Reshaping a nanobody against a Cellvibrionales thiamine-binding domain protein

The starting design is a nanobody of 121 residues, and it does not sit anywhere in particular: the prediction cannot place it on the target with confidence. That target is a thiamine-binding protein domain-containing protein from Cellvibrionales, possibly just one domain of it. Every structure and every effect on binding described here is computed, not measured.

Target sequence: MQVTIDVSMYPFDKEFKAPIKKFISKINLHKDLEIETFPTSTVVQGDYWEAMEAIKDTISLCNDPPEKAVYVLKVIPDYEAM

Starting nanobody: QVQLQESGGGLVQPGGSLRLSCAASGRILIDSLMSWFRQAPGKEREFVATALGLIPATFYADSVQGRFTVSRDNAKNTVYLQMNSLKPEDTAVYYCAISQYEEYEGLEYYWGQGTQVTVSS

Folding the sequences together gives this model.
């Protein structure tokens, strides 16, 4: 199943840019997905299980050491935005 | 153009309570986070609590969990901080903040001027 996922990260830190840049850098290591970053979000497109696993792994990596943040995901099944 | 004004600070004895309010004006997005931060003398500004706009979810720093309650009124664009069981280490200037994504600028933080909370006998 193809999926498009829109991810927005809200760090609970006044120094919010570094955590967001870390997320962007790490999610882009997943070369089997189409990934594009916009001012308001990062869009991840590809196979559903691979996309969800990439997001799961990237959030886990970014929370080591712990980084308090909210991640908002909009998941669109059977859709290709890119 | 987002503007924030805190109120409700003051002097209180240890174990006491205070309620802070923060009124926001300007274009406040429903998916924004409305948060409280604090800054004690000689320390960096630190996270205290946040309230989401889209769902009634709240988050707290470990140091205030169970003692502080954040709440948000979307109709009034106002966030509150109920502070119970106050300790001397809660003494700080408390800042209201809104974080929201702007179309071309990305995530932006908007800050109030702060309100002083002093916990002393």
């Amino acid at each position: 199943m193809q999926v498009t996922i829109d991810v927005s990260m809200y760090p609970f830190d006044k120094e919010f840019k570094a955590p967001i840049k870390k997320f962007i850098s790490k999610i882009n290591l997943h070369k089997d997905l189409e990934i594009e970053t916009f001012p308001t979000s990062t869009v991840v497109q590809g196979d559903y299980w691979e996309a969800m696993e990439a997001i799961k792994d990237t959030i886990s990596l970014c929370n080591d050491p712990p980084e308090k943040a909210v991640y908002v995901l909009k998941v669109i099944p059977d859709y290709e935005a890119m | 153009q987002v503007q924030l004004q805190e109120s409700g600070g003051g002097l209180v004895q240890p174990g006491g309570s205070l309620r802070l309010s923060c009124a926001a004006s300007g274009r406040i997005l429903i998916d924004s986070l409305m948060s409280w931060f604090r800054q004690a003398p000689g320390k960096e500004r630190e996270f205290v609590a946040t309230a989401l706009g889209l769902i009634p979810a709240t988050f707290y720093a470990d140091s205030v969990q169970g003692r502080f309650t954040v709440s948000r009124d979307n109709a009034k664009n106002t966030v509150y901080l109920q502070m119970n069981s106050l300790k001397p280490e809660d003494t700080a200037v408390y800042y209201c903040a809104i974080s929201q994504y702007e179309e071309y600028e990305g995530l932006e933080y908007y800050w109030g001027q702060g309100t002083q909370v002093t916990v002393s006998s």

Residues are numbered straight along each chain, without an antibody numbering scheme. Each trial makes one or more swaps in the parent, meaning the best design so far, and is compared with it. Swaps are always in the nanobody.

Trial 1. Carrying D31→E/L52→Y/L107→P, the nanobody is probably a stronger binder than the starting design. It now has a defined pose, with each new residue touching the target. In CDR1, E31 makes a backbone hydrogen bond to the target's Y10 and a salt bridge to its K74. In CDR2, Y52 rests against the target's V72, a strand residue. In CDR3, P107 lies on the target's F16 and I20, a greasy patch that suits proline's nonpolar ring. The swaps arrive together, so none can take the credit alone. All three go into the new parent.

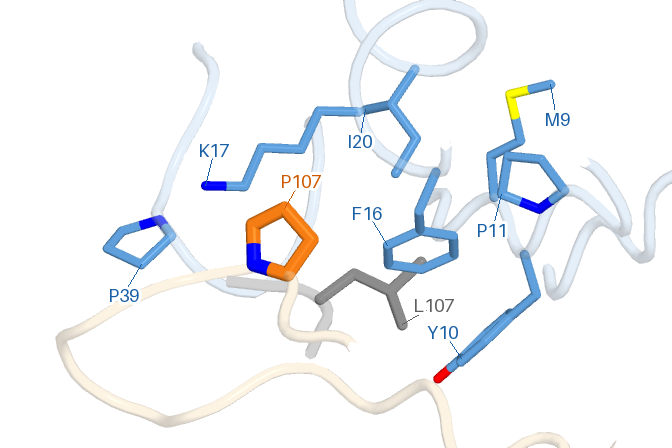
L107→P near the target's F16, K17 and I20, with the old side chain in gray, the new one in orange and target residues in blue. Here and below, any dashes link polar atoms that lie close in one sampled model; the discussion ignores those that don't recur across predictions.

Trial 2. Here E102→H is examined, in CDR3. Predicted binding is greatly diminished by it. The parent's glutamate only grazes the target's P39 and T40, yet with histidine the nanobody can no longer be placed reliably. Such light contact does not explain so large a loss. The negative charge or the shape of the loop may matter, and E102 stays.

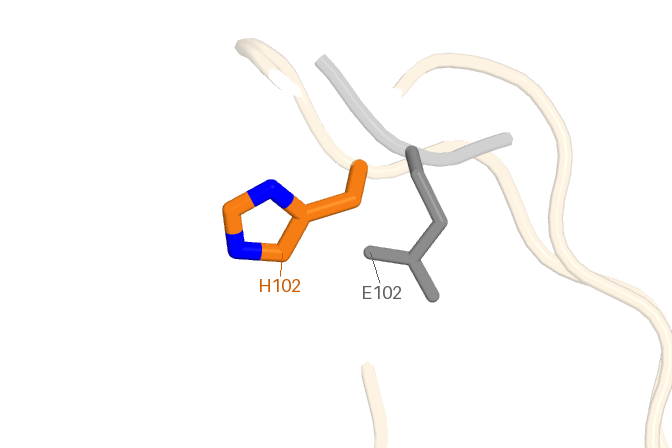
E102→H laid onto the parent's pose, with no target residue close enough to be drawn.

Trial 3. Predicted affinity following Y101→F turns out far lower. The parent's Y101, in CDR3, nestles against the target's M9, Y10 and T40 and hydrogen bonds to the backbone of M9. Phenylalanine keeps the ring but lacks the hydroxyl, and the pose becomes uncertain. The likely lesson is that the hydroxyl pins the ring to the target's strand, something nonpolar contact cannot do as precisely. The tyrosine is kept.

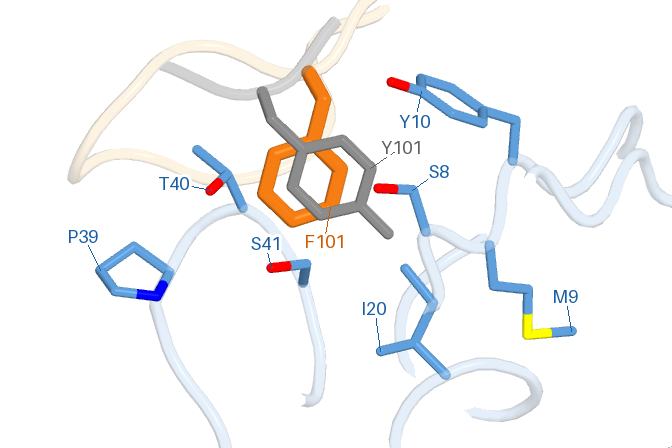
Y101→F among the target's S8, M9, Y10 and T40.

Trial 4. With Y101→L/Y109→T, the nanobody is probably a much weaker binder than the parent. Two CDR3 tyrosines go at once. Besides the Y101 contacts just described, the parent has Y109 lying against the target's K14 and F16 and hydrogen bonding to the backbone of its D13. Leucine and threonine both offer less surface, and no dependable pose remains. This trial cannot divide the blame, and neither swap is kept.

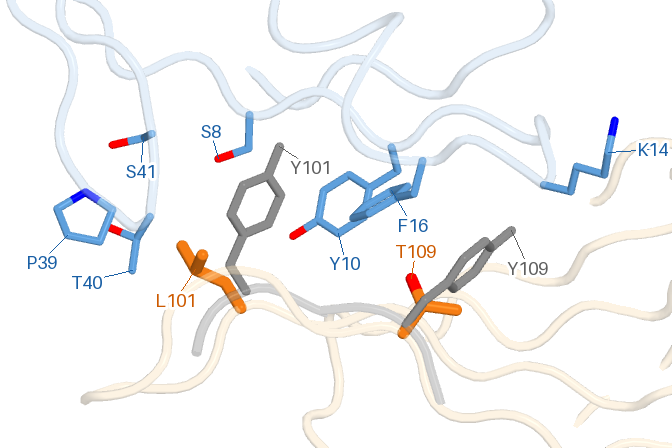
Y101→L/Y109→T laid onto the parent's pose, near the target's Y10, K14, F16 and T40.

Trial 5. The pair E31→D/S99→G comes next, and it enhances modelled binding. Locally, both swaps give up contact. D31 just brushes the target's Y10, without the glutamate's hydrogen bond or its salt bridge to K74. In CDR3, S99 presses against the target's F16, whereas G99 only skims Y10 and F16. Further along that loop, however, the nanobody's E108 gains a salt bridge to the target's K17. Glycine may let CDR3 settle differently, though the two effects are not separated here. Both swaps carry forward.

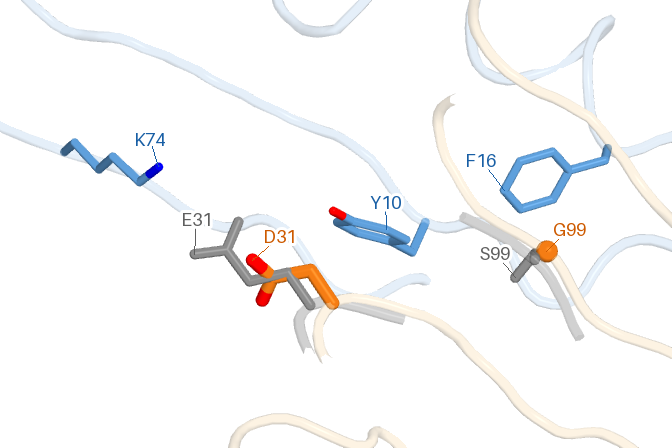
E31→D/S99→G beside the target's Y10, F16 and K74.

Trial 6. Computed affinity after S32→R comes out much lower. The small CDR1 serine sits at the very edge of the target's Y10, and with arginine the model finds no convincing placement. A long, positively charged side chain may not fit there, or may be unwelcome on a face that presents several lysines. S32 remains.

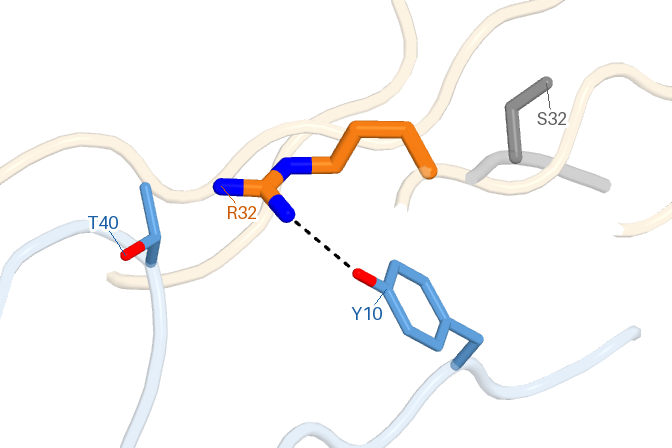
S32→R near the target's Y10 and T40.

Trial 7. Carrying Y52→R/P107→T, the nanobody is expected to bind far more weakly than the parent. In this parent, Y52 leans on the target's V70, and P107 covers its F16 and I20. The swaps bring a charge to one nonpolar contact and a hydroxyl to the other, while also removing proline's restraint on CDR3. Either could account for the loss of a trustworthy pose, and both are dropped.

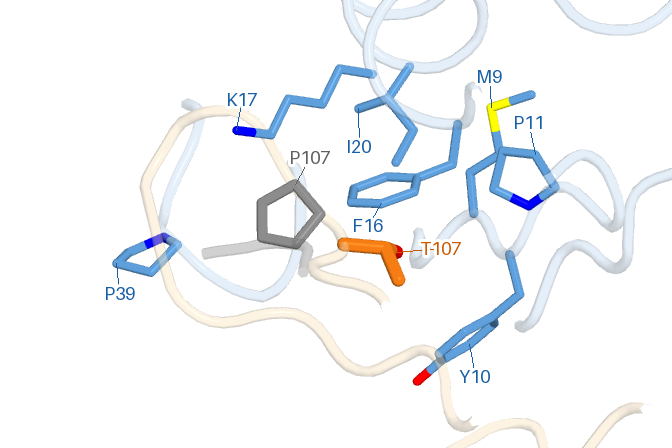
P107→T near the target's F16, K17 and I20.

Trial 8. Here the swap is E102→D, and predicted binding is essentially unaffected. Aspartate grazes the target's P39 and T40 just as glutamate does. Elsewhere, the nanobody's P107 picks up contact with the target's K17, while its E108 loses the salt bridge to that lysine. Set beside the histidine result, this suggests that an acidic residue matters more than exact length at 102. The parent keeps its glutamate.

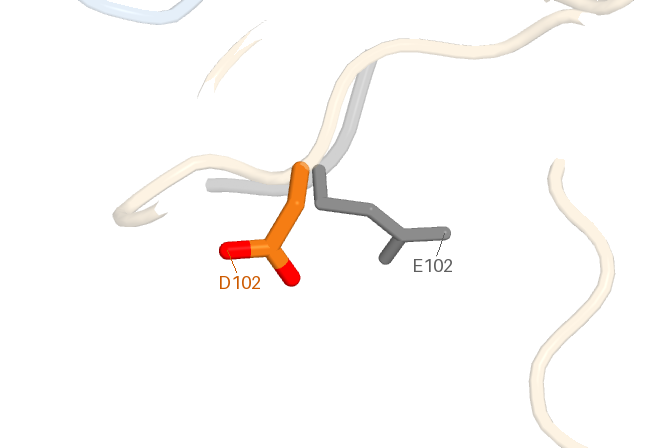
E102→D, with no target residue near enough to appear.

Trial 9. Modelled affinity following E103→Y turns out far lower. Like its CDR3 neighbor, E103 has only glancing contact with the target's P39 and T40, but tyrosine leaves the complex without a credible arrangement. The contacts offer no explanation. Lost charge and added bulk are both possibilities, and the swap is discarded.

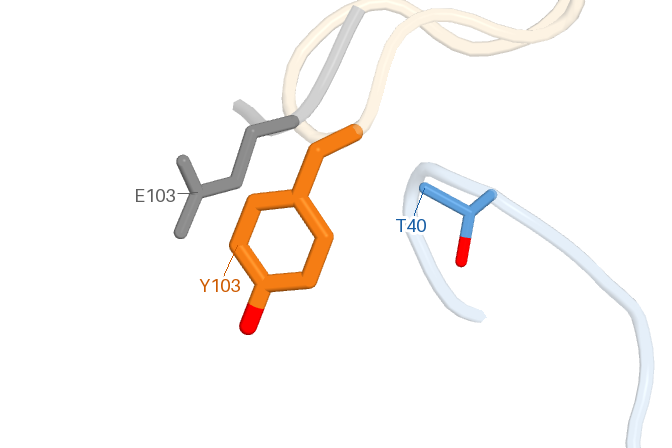
E103→Y beside the target's T40.

Trial 10. With Y109→F, the nanobody is probably a stronger binder than the parent. Both rings lie against the target's K14 and F16, so the contacts alone do not show why. In this parent, Y109 no longer makes its earlier hydrogen bond to the target's D13. Removing an idle hydroxyl plausibly gives a better match to a phenyl ring and the hydrocarbon stem of a lysine. F109 joins the parent.

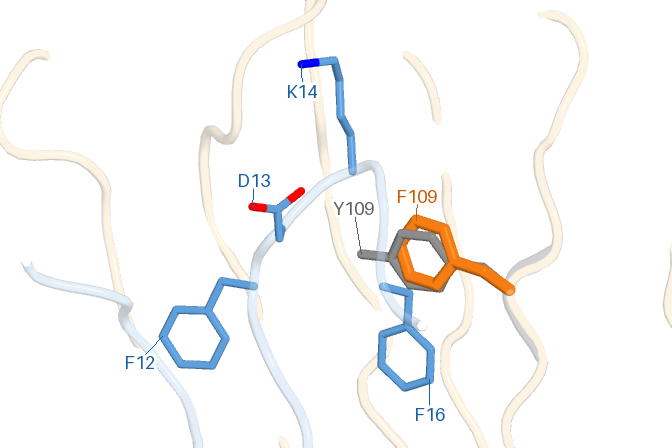
Y109→F next to the target's F12, D13, K14 and F16.

Trial 11. Now F109→K is examined. Computed binding is sharply diminished by it. The phenylalanine's contact with the target's K14 and F16 gives way to an unresolved pose. Lysine would put a positive charge beside K14 and take a broad nonpolar surface away from F16, both likely penalties. F109 stays.

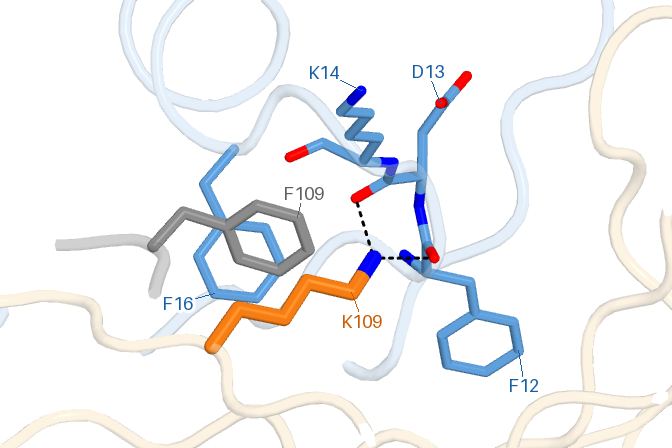
F109→K next to the target's F12, D13, K14 and F16.

Trial 12. Predicted affinity following D31→E turns out higher. By now D31 makes the backbone hydrogen bond to the target's Y10. Glutamate keeps that bond and restores the salt bridge to the target's K74, presumably because its extra methylene provides the reach. This hints that the gain in trial 5 comes from the glycine. E31 returns to the parent.

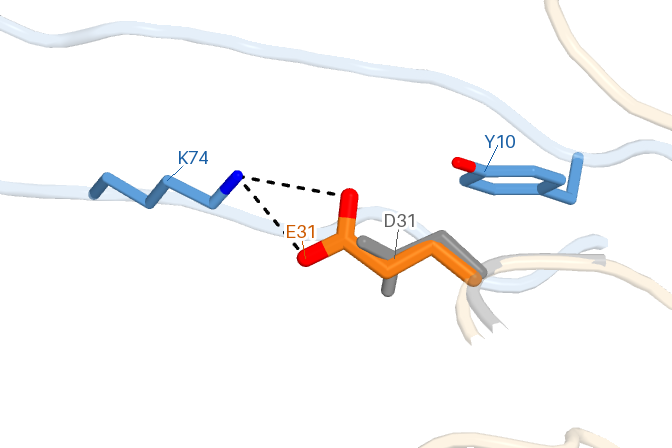
D31→E near the target's Y10 and K74.

Trial 13. Carrying E31→I, the nanobody is probably a far weaker binder than the parent. Where glutamate engages the target's Y10 and K74, isoleucine yields no reliable pose. The missing salt bridge is unlikely to be the whole story, since aspartate holds a pose without it. A branched, nonpolar side chain may suit this polar spot poorly or disturb the backbone. E31 is retained.

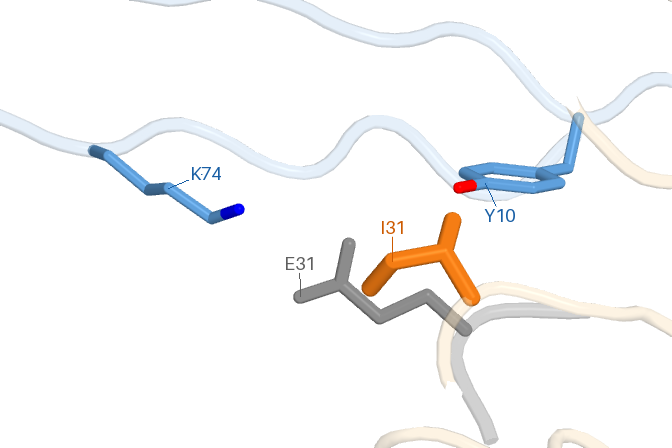
E31→I laid onto the parent's pose, near the target's Y10 and K74.

Trial 14. Here G99→S is tested alone, and it greatly diminishes predicted binding. Serine makes fuller contact with the target's F16 than glycine does, but other contacts disappear. The nanobody's F37 leaves the target's D13, its Y60 loses a backbone hydrogen bond to K68, and its E108 loses the salt bridge to K17. Even a small side chain here seems to shift how the whole nanobody sits, so more contact at one position can be a poor trade. G99 stays.

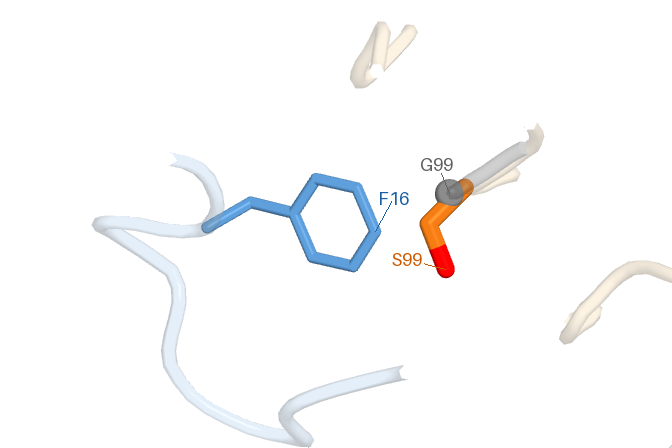
G99→S beside the target's F16.

Trial 15. Modelled affinity with Y101→L on its own is far lower. In the current parent, the tyrosine touches the target's S8, M9, Y10 and T40 and still bonds to the M9 backbone. Leucine has neither the flat ring nor the hydroxyl, and the placement becomes doubtful. This swap could therefore explain trial 4 by itself. It is not kept.

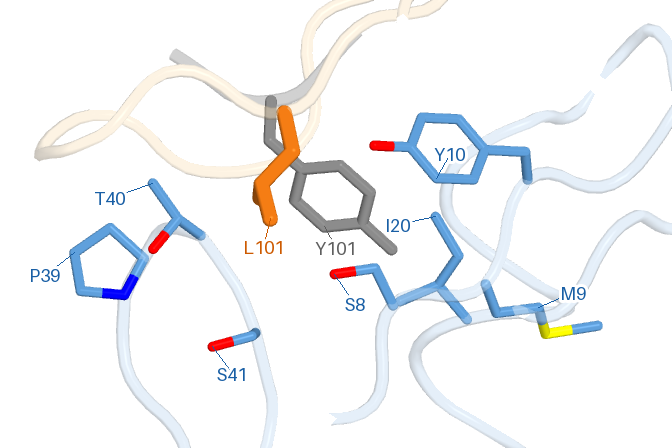
Y101→L laid onto the parent's pose, among the target's S8, M9, Y10 and T40.

Trial 16. With F109→M, the nanobody probably binds about as well as the parent. Methionine covers the same target residues, K14 and F16. Together with the tyrosine and lysine results, this suggests that the position favors a sizeable nonpolar side chain, aromatic or not. With no clear gain, F109 remains.

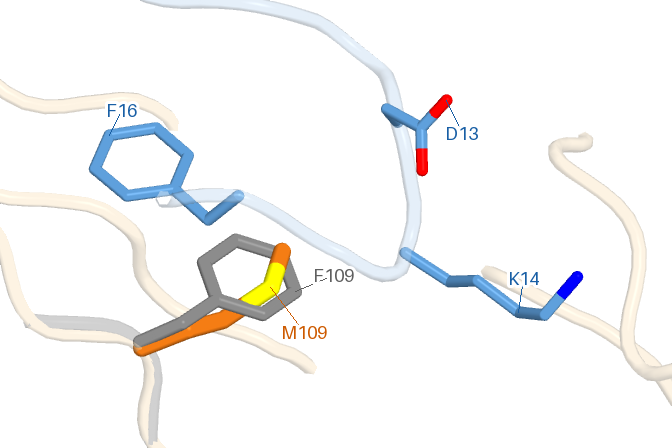
F109→M near the target's D13, K14 and F16.

Trial 17. Here E31→P/Y101→F is examined. Predicted binding is much diminished, although a pose survives. Proline, which has neither a charge nor a backbone NH, loses the links to the target's Y10 and K74 and merely brushes Y10. F101 touches the target's M9, Y10, I20 and T40 but makes no hydrogen bond to M9. The nanobody's P107 also gains contact with the target's K17. The added nonpolar contact apparently cannot replace the polar links, though each swap's share is unknown. Neither is adopted.

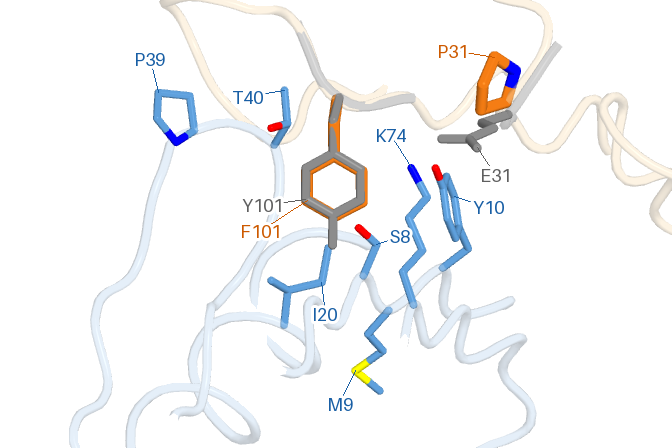
E31→P/Y101→F near the target's M9, Y10, I20, T40 and K74.

Trial 18. Computed affinity following Y101→V turns out far lower. Valine is probably too short to span the target's S8, M9, Y10 and T40 as tyrosine does, and its side chain cannot hydrogen bond to M9. The model again fails to settle on a pose, and Y101 stays.

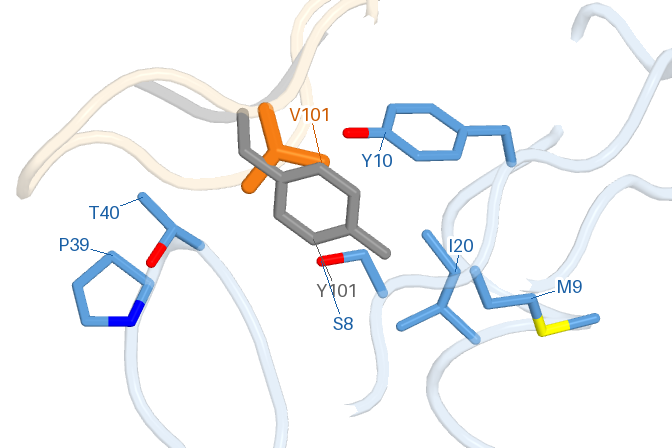
Y101→V among the target's S8, M9, Y10 and T40.

The best design overall is the one from trial 12, which differs from the start by D31→E/L52→Y/S99→G/L107→P/Y109→F. It is predicted to bind far better than the starting nanobody, though its modelled interface is only moderately confident.

Final nanobody: QVQLQESGGGLVQPGGSLRLSCAASGRILIESLMSWFRQAPGKEREFVATAYGLIPATFYADSVQGRFTVSRDNAKNTVYLQMNSLKPEDTAVYYCAIGQYEEYEGPEFYWGQGTQVTVSS

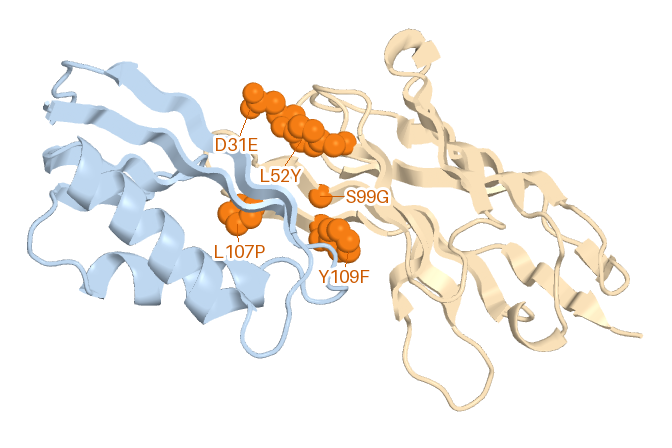
The whole final complex, with the target in pale blue, the nanobody in pale orange and side chains that differ from the start as orange spheres.

So what does this target want? The predictions favor a binder that covers its nonpolar patches and meets the nearby lysines with acidic side chains. In the final model, the nanobody's L33, F47, T50 and F59 gather around the target's F12, and its Y52 lies on Y10 and V72. The framework helps too, with F37 and W111 against the target's K14. The nanobody's E31, E44, D62 and E108 pair with the target's K74, K14, K68 and K17, respectively. Of these contacts, only positions 31 and 52 are varied in the trials.

The clearest predicted preferences are for tyrosine at 101, with both ring and hydroxyl, for glycine over serine at 99, and for glutamate at 31. Position 109 does best with phenylalanine or methionine. Y52 and P107 supply nonpolar contact, though they are only tested together. The predictions also favor keeping S32 and the acidic residues at 102 and 103, despite their light contacts. They argue against a positive charge at 32 or 109, isoleucine at 31, histidine at 102, tyrosine at 103, and every replacement tried for Y101.